The binder, an antibody Fv, covers a helical face and a neighboring loop of a RidA family protein from Comamonadaceae. The helical face mixes charged and hydrophobic side chains, while the loop is rich in glycine, alanine and threonine.

Target sequence: MFVSGATAGTAAPYDTAQQTRIVFDKILARLAEHGATRDDIRKLTVFLTDIREYALFSEVRNQLFADSPAPPASSAVEARLGSASVRVEIEAIAVRLGG

Starting design: VH: EVKLEESGGGLVQPGGSMKLSCAASGFDISGVDLDWVRQSPEKGLEWVAEIEVLSNGYAIHYAESVKGRFTVSRDDSKSSVYLQMNSLRAEDTGIYYCSGGVFDYWGQGTLVTVSA VL: QVVLTQSPGIMSASPGEKVTITCSASSSVFSMYWFQQKPGTSPKLWIYSTSYLASGVPARFRGSGSGTSYSLTISRMEAEDAATYYCQQFLSLPLTFGGGTKLEIK

All structures and binding effects here are computed predictions, not experimental measurements. Numbering is sequential along each chain. Binder residues are marked heavy or light, and all others belong to the target. Each variant is made from the best design so far and compared with it.

What do heavy N56E and light L93S do to the interaction with the target? Heavy N56 in CDR-H2 grazes G5 and T7, and light L93 in CDR-L3 grazes E33.

Prediction: They tighten it, and both are kept. Heavy E56 rests against S4 and forms a salt bridge with R30, while light S93 stays marginal. Pairing an acid with the arginine plausibly helps, though the two replacements are not tested separately.

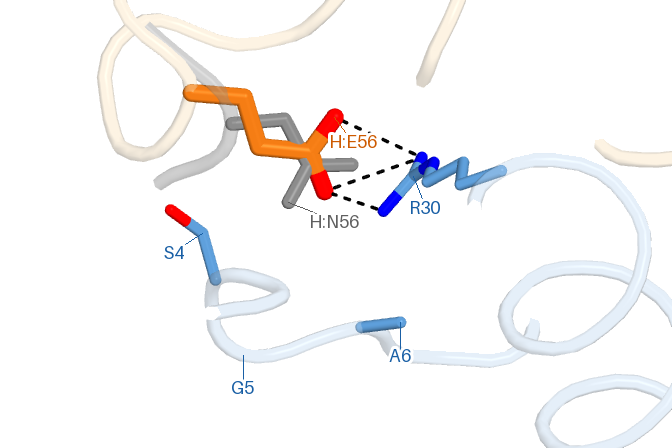
Heavy N56E near S4 and R30, with the old binder laid onto the new pose, the old side chain gray, the new one orange and target residues blue. Throughout, dashed lines are the polar contacts of just the one model drawn; a bond that most other predictions lack is treated as absent in the text.

Claim: the variant with heavy E56N and light F90L is a better binder. Heavy E56 pairs with R30, and light F90 in CDR-L3 lies against D25, K26 and A29. Agree or disagree?

Prediction: Disagree; it binds worse and is dropped. Heavy N56 only brushes S4 and R30, and light L90 hardly reaches D25 and A29. A neutral amide cannot sustain the salt bridge, which may explain part of the loss.

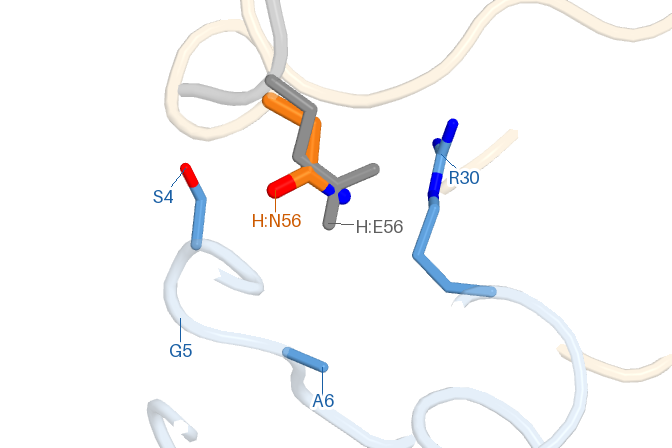
Heavy E56N beside S4, G5, A6 and R30.

True or false: heavy L54K, light F90A and light L91S together would favor binding? Heavy L54 in CDR-H2 has no lasting target contact. In CDR-L3, light F90 and L91 both lean on D25 and A29, and the phenylalanine also meets K26.

Prediction: True, and all three are carried forward. Light S91 hydrogen-bonds to D25, touches L28 and makes a backbone hydrogen bond with A29. Light A90 makes little contact, and heavy K54 remains free. Elsewhere, heavy E56 gains hydrogen bonds to T7, and heavy H61 bonds to E33. Smaller side chains may let CDR-L3 settle closer to the helix.

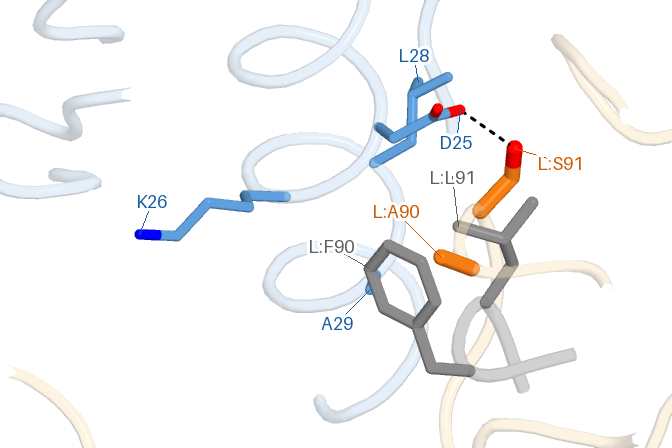
Light L91S and F90A with D25, K26, L28 and A29.

Is the variant with heavy Y105A and light Y48R a tighter or a looser binder? Heavy Y105 in CDR-H3 hydrogen-bonds to the A12 backbone. Light Y48, a framework residue, lies against Y14 and bonds to Q18.

Prediction: Neither; modelled affinity is about equal, and the variant is not kept. Heavy A105 loses contact, but light R48 retains both partners. Arginine's long stem and polar tip apparently can stand in for tyrosine here.

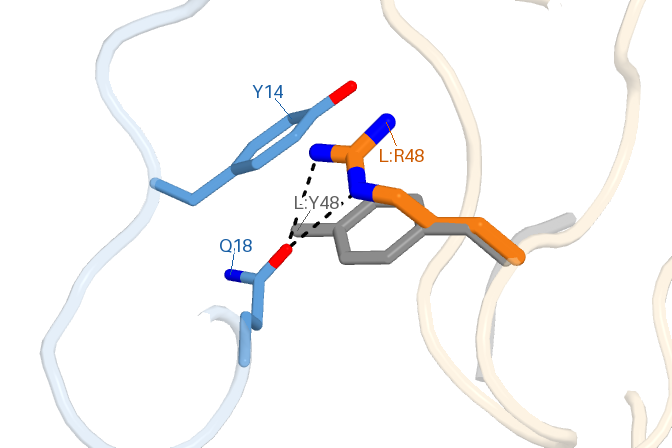
Light Y48R beside Y14 and Q18.

Do heavy Y105R and light S49D leave binding intact? Heavy Y105 bonds to the A12 backbone, and light S49 in CDR-L2 sits against R21.

Prediction: No, they impair it. Heavy R105 finds no stable partner. Light D49 still touches R21 but brings a negative charge close to D25. Repulsion is the likelier cause, since the previous variant tolerates losing the tyrosine.

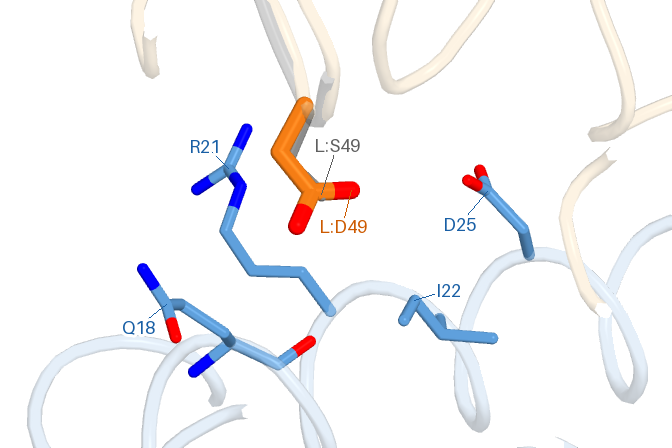
Light S49D among Q18, R21, I22 and D25.

What do heavy G101N and light F30Y do to the interaction? Heavy G101 in CDR-H3 skims G9 and T10. Light F30 in CDR-L1 nestles among R21, F24, L28, V60 and L64, its backbone bonding to R21.

Prediction: They loosen it greatly. Light Y30 keeps only L28 from that patch and turns toward R38, bonding to its backbone. Heavy N101 merely skirts the target loop, and heavy D104 loses its bond to T10. The hydroxyl may suit the hydrophobic patch poorly, and the asparagine may crowd the loop.

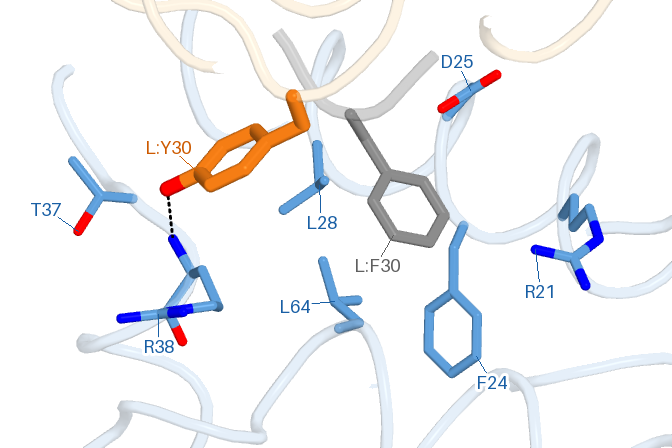
Light F30Y with F24, L28, R38 and L64.

Claim: the variant with light F30L and S31Y binds better than the best design so far. Light F30 occupies the hydrophobic patch, and its neighbor light S31 hydrogen-bonds to D25. Agree or disagree?

Prediction: Disagree; it is about equal and is not adopted. Light L30 still meets F24, L28 and L64, suggesting that another nonpolar side chain can serve. Light Y31 trades the D25 bond for contact with R21, which light Y52 also engages.

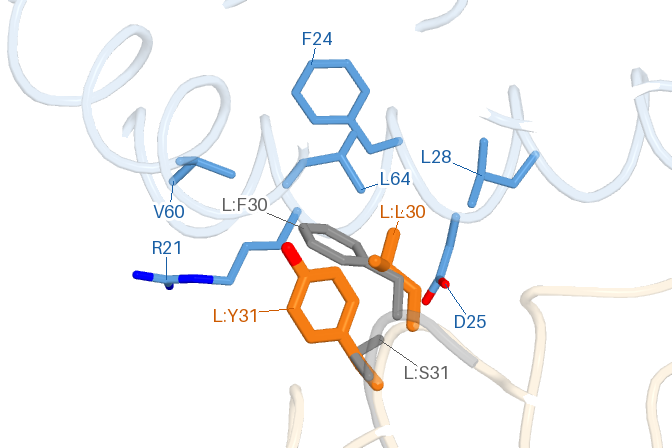
Light F30L and S31Y with R21, F24, D25, L28 and L64.

True or false: heavy E52Y, heavy Y105F and light Y33P would favor binding? Heavy E52 in CDR-H2 forms a salt bridge with R30, heavy Y105 bonds to A12, and light Y33 in CDR-L1 bonds to D25.

Prediction: False; they would strongly disfavor it. The complex cannot be placed reliably, so its new contacts are unknown. Chemically, the replacements remove a charge and hydrogen-bonding groups, and proline could distort CDR-L1.

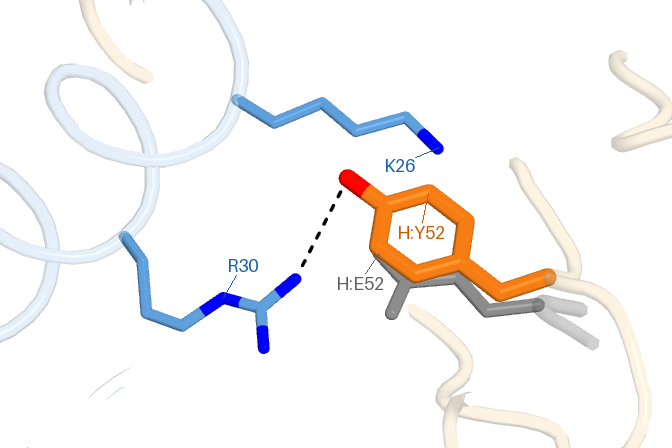
Heavy E52Y with K26 and R30.

Is the variant with heavy E56K and Y105L a tighter or a looser binder? Heavy E56 now touches A6, hydrogen-bonds to T7 and pairs with K26, while heavy Y105 bonds to A12.

Prediction: Looser. Heavy K56 only grazes G5 and T7, and heavy L105 scarcely reaches A11. The salt bridge and T7 bonds disappear, and a positive side chain is probably unwelcome near K26 and R30.

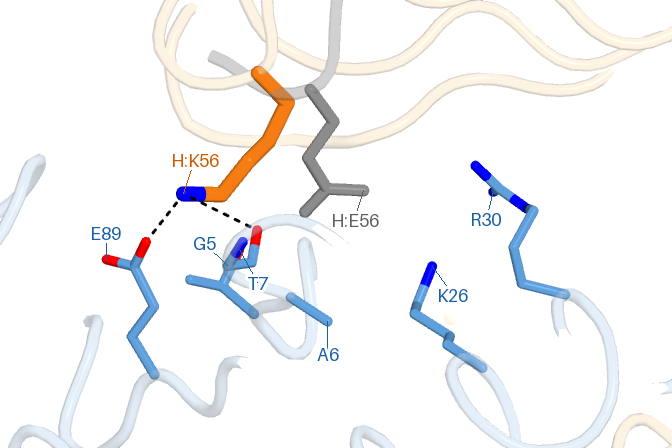
Heavy E56K near A6, T7, K26 and R30.

Do light S91L and S93L leave binding intact? Light S91 bonds to D25 and the A29 backbone and touches L28, while light S93 now hydrogen-bonds to E33.

Prediction: No, they impair it severely. Light L91 lies against L28, A29 and A32, and light L93 against E33, but the hydrogen bonds are gone. Light F30 also loses R21 and F24, suggesting that the added bulk shifts the light chain on the helix.

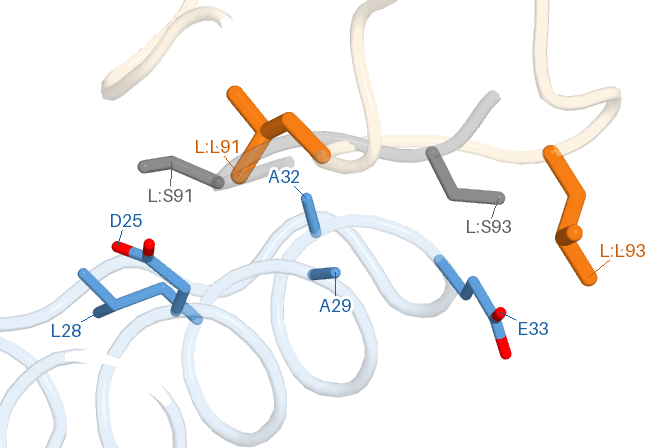
Light S91L and S93L along D25, L28, A29, A32 and E33.

What do heavy V102F, light Y48W and light S93W do to the interaction? Heavy V102 in CDR-H3 contacts Y14 and I22, light Y48 contacts Y14 and Q18, and light S93 bonds to E33.

Prediction: They loosen it greatly. Heavy F102 keeps only I22. Light W48 spreads across Y14, Q18 and R21, and light W93 across A29 and E33, but neither retains its predecessor's hydrogen bond. Heavy D33 also loses its backbone bond to G9, so the larger rings may prop the interface apart.

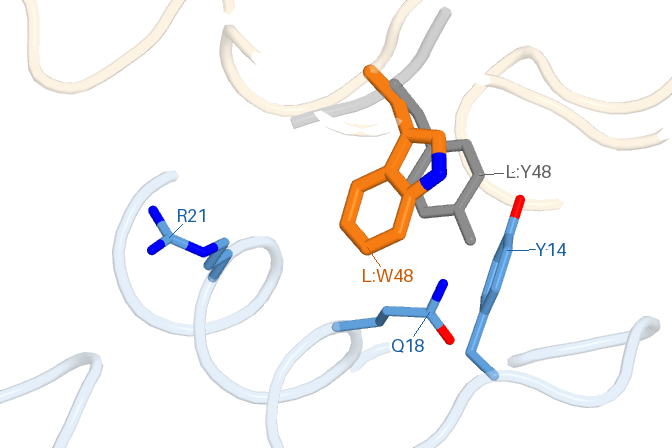
Light Y48W beside Y14, Q18 and R21.

Claim: the variant with heavy E56N and light S91L is a better binder. Heavy E56 engages A6, T7 and K26, and light S91 engages D25, L28 and A29. Agree or disagree?

Prediction: Disagree; it binds far worse. Heavy N56 hydrogen-bonds to S4 instead, and light L91 makes only glancing contact with the helix. Giving up polar contacts on both chains at once probably accounts for the large loss.

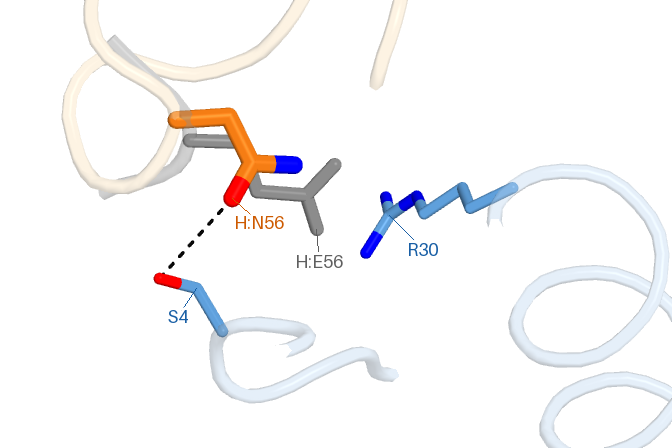
Heavy E56N near S4 and R30, with the old binder laid onto the new pose.

True or false: heavy Y105L, light S91R and light S92P would favor binding? Heavy Y105 bonds to A12, light S91 bonds to D25 and A29, and light S92 brushes A29 and A32.

Prediction: False; they would strongly disfavor it. No trustworthy binding arrangement emerges, so contacts cannot explain the result. A long arginine beside a rigid proline may be incompatible with the close approach of CDR-L3.

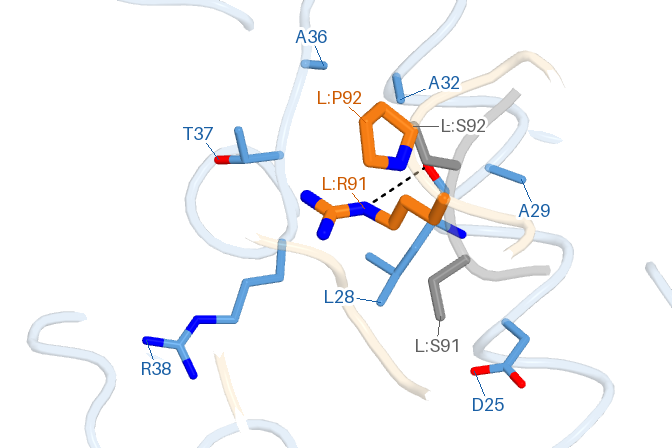
Light S91R and S92P with D25, L28, A29 and A32.

Is the variant with heavy G101Y and Y105T a tighter or a looser binder? Both sit in CDR-H3, where the glycine skims G9 and T10 and the tyrosine bonds to the A12 backbone.

Prediction: Looser. Despite its size, heavy Y101 only brushes T10, A12 and Y14, and heavy T105 has no lasting contact. Heavy D104 loses its bonds to T10 and Y14, perhaps because the new ring disturbs the fit between the two loops.

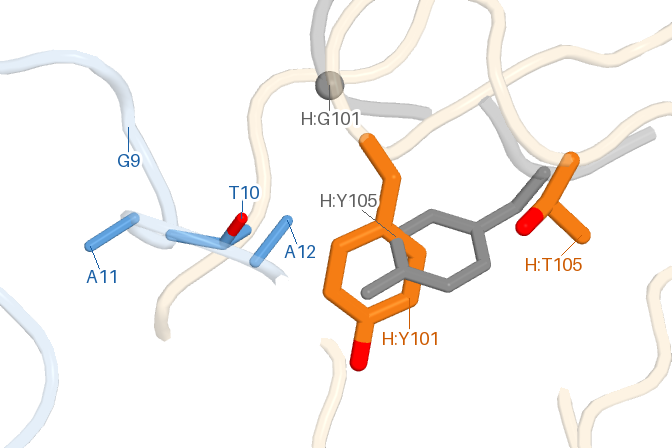
Heavy G101Y and Y105T beside G9, T10, A11 and A12.

Do heavy E52D and light S31H leave binding intact? Heavy E52 forms a salt bridge with R30, and light S31 hydrogen-bonds to D25.

Prediction: Yes, and they improve it, so both are carried forward. The shorter heavy D52 keeps the salt bridge, and light H31 rests against R21. Light Y52 gains a hydrogen bond to R21, and light S49 to Q18. Similar contacts appear in the light S31Y variant without a net gain, so they do not fully explain the improvement.

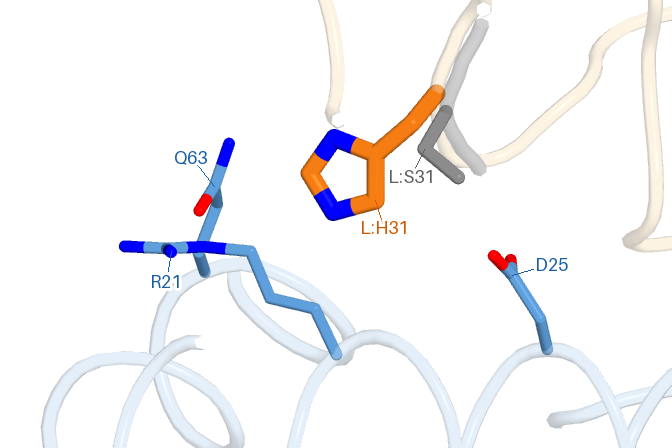
Light S31H with R21, D25 and Q63.

What do heavy G31E and D104Q do to the interaction? Heavy G31 in CDR-H1 makes a backbone hydrogen bond with T10, and heavy D104 in CDR-H3 bonds to T10 and Y14.

Prediction: They loosen it. Heavy E31 still bonds to T10 through its backbone. Heavy Q104 touches Y14 but forms neither hydrogen bond, and heavy Y105 loses its bond to A12. The short aspartate probably suits these target residues better than a longer amide.

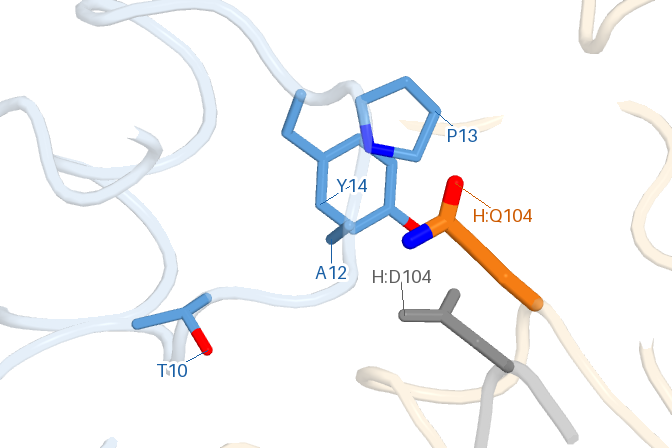
Heavy D104Q near T10, A12, P13 and Y14.

Claim: the variant with heavy G101T, light Y48K and light S93L is a better binder. Heavy G101 skims G9 and T10, light Y48 lies against Y14 and Q18, and light S93 touches A29 and bonds to E33. Agree or disagree?

Prediction: Disagree; it binds far worse. Heavy T101 has no stable contact, light K48 keeps only Y14, and light L93 touches E33 without bonding. Heavy E56 also loses its salt bridge with R30. Several separate losses probably add up.

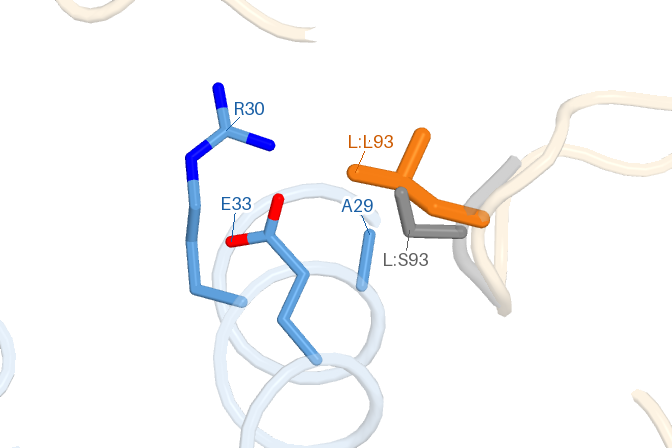
Light S93L beside A29, R30 and E33.

True or false: heavy G31R, light F30Y and light Y33F would favor binding? Heavy G31 bonds to the T10 backbone, light F30 sits among F24, L28, V60, Q63 and L64, and light Y33 bonds to D25.

Prediction: False; they would strongly disfavor it. The modelled complex is too uncertain to assign contacts. One plausible cost is adding a hydroxyl at the hydrophobic patch while removing one that serves D25.

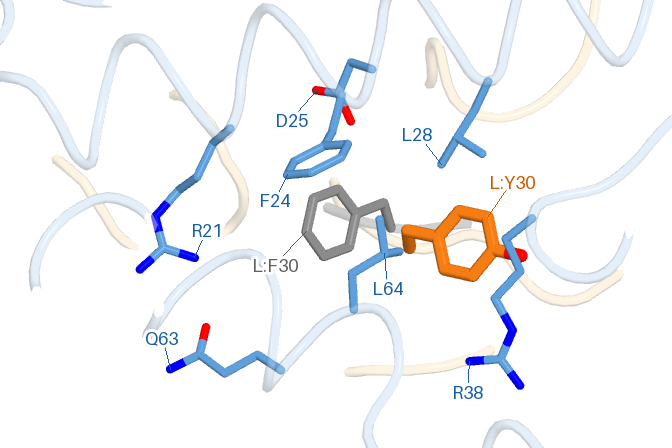
Light F30Y with F24, L28, Q63 and L64.

Which design comes out best overall? It carries heavy E52D, L54K and N56E with light S31H, F90A, L91S and L93S. It is predicted to bind far better than the starting design, and its interface is modelled with confidence.

Final design: VH: EVKLEESGGGLVQPGGSMKLSCAASGFDISGVDLDWVRQSPEKGLEWVAEIDVKSEGYAIHYAESVKGRFTVSRDDSKSSVYLQMNSLRAEDTGIYYCSGGVFDYWGQGTLVTVSA VL: QVVLTQSPGIMSASPGEKVTITCSASSSVFHMYWFQQKPGTSPKLWIYSTSYLASGVPARFRGSGSGTSYSLTISRMEAEDAATYYCQQASSSPLTFGGGTKLEIK

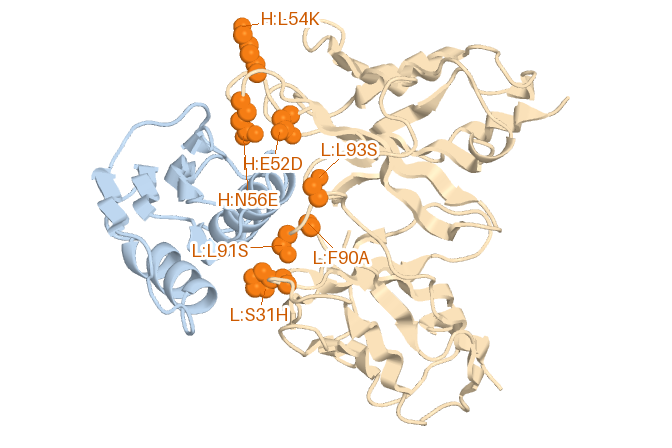
The whole final complex, with the target pale blue, the binder pale orange and side chains that differ from the start as orange spheres.

What does this target want from a binder? Every variant combines replacements, so preferences at single positions are inferences. The predictions favor acids at heavy 33, 52 and 56, facing K26 and R30. Along the helix they favor a compact CDR-L3, with light A90, S91 and S93. Light 30 should be nonpolar, phenylalanine or possibly leucine, to meet F24, L28 and L64. Light Y33 supplies a hydrogen bond to D25, while light H31, Y48, S49 and Y52 cover R21, Q18 and Y14. At the target loop, the predictions favor backbone bonds from heavy 31 and 33, glycine at heavy 101, valine at heavy 102 and aspartate at heavy 104. Heavy Y105 appears less essential.

The predictions argue against asparagine or lysine at heavy 56, an acid at light 49 beside D25, and tyrosine at light 30. They also discourage losing the hydroxyl at light 33, introducing proline at light 33 or 92, and adding bulk at heavy 101 or at light 91 and 93.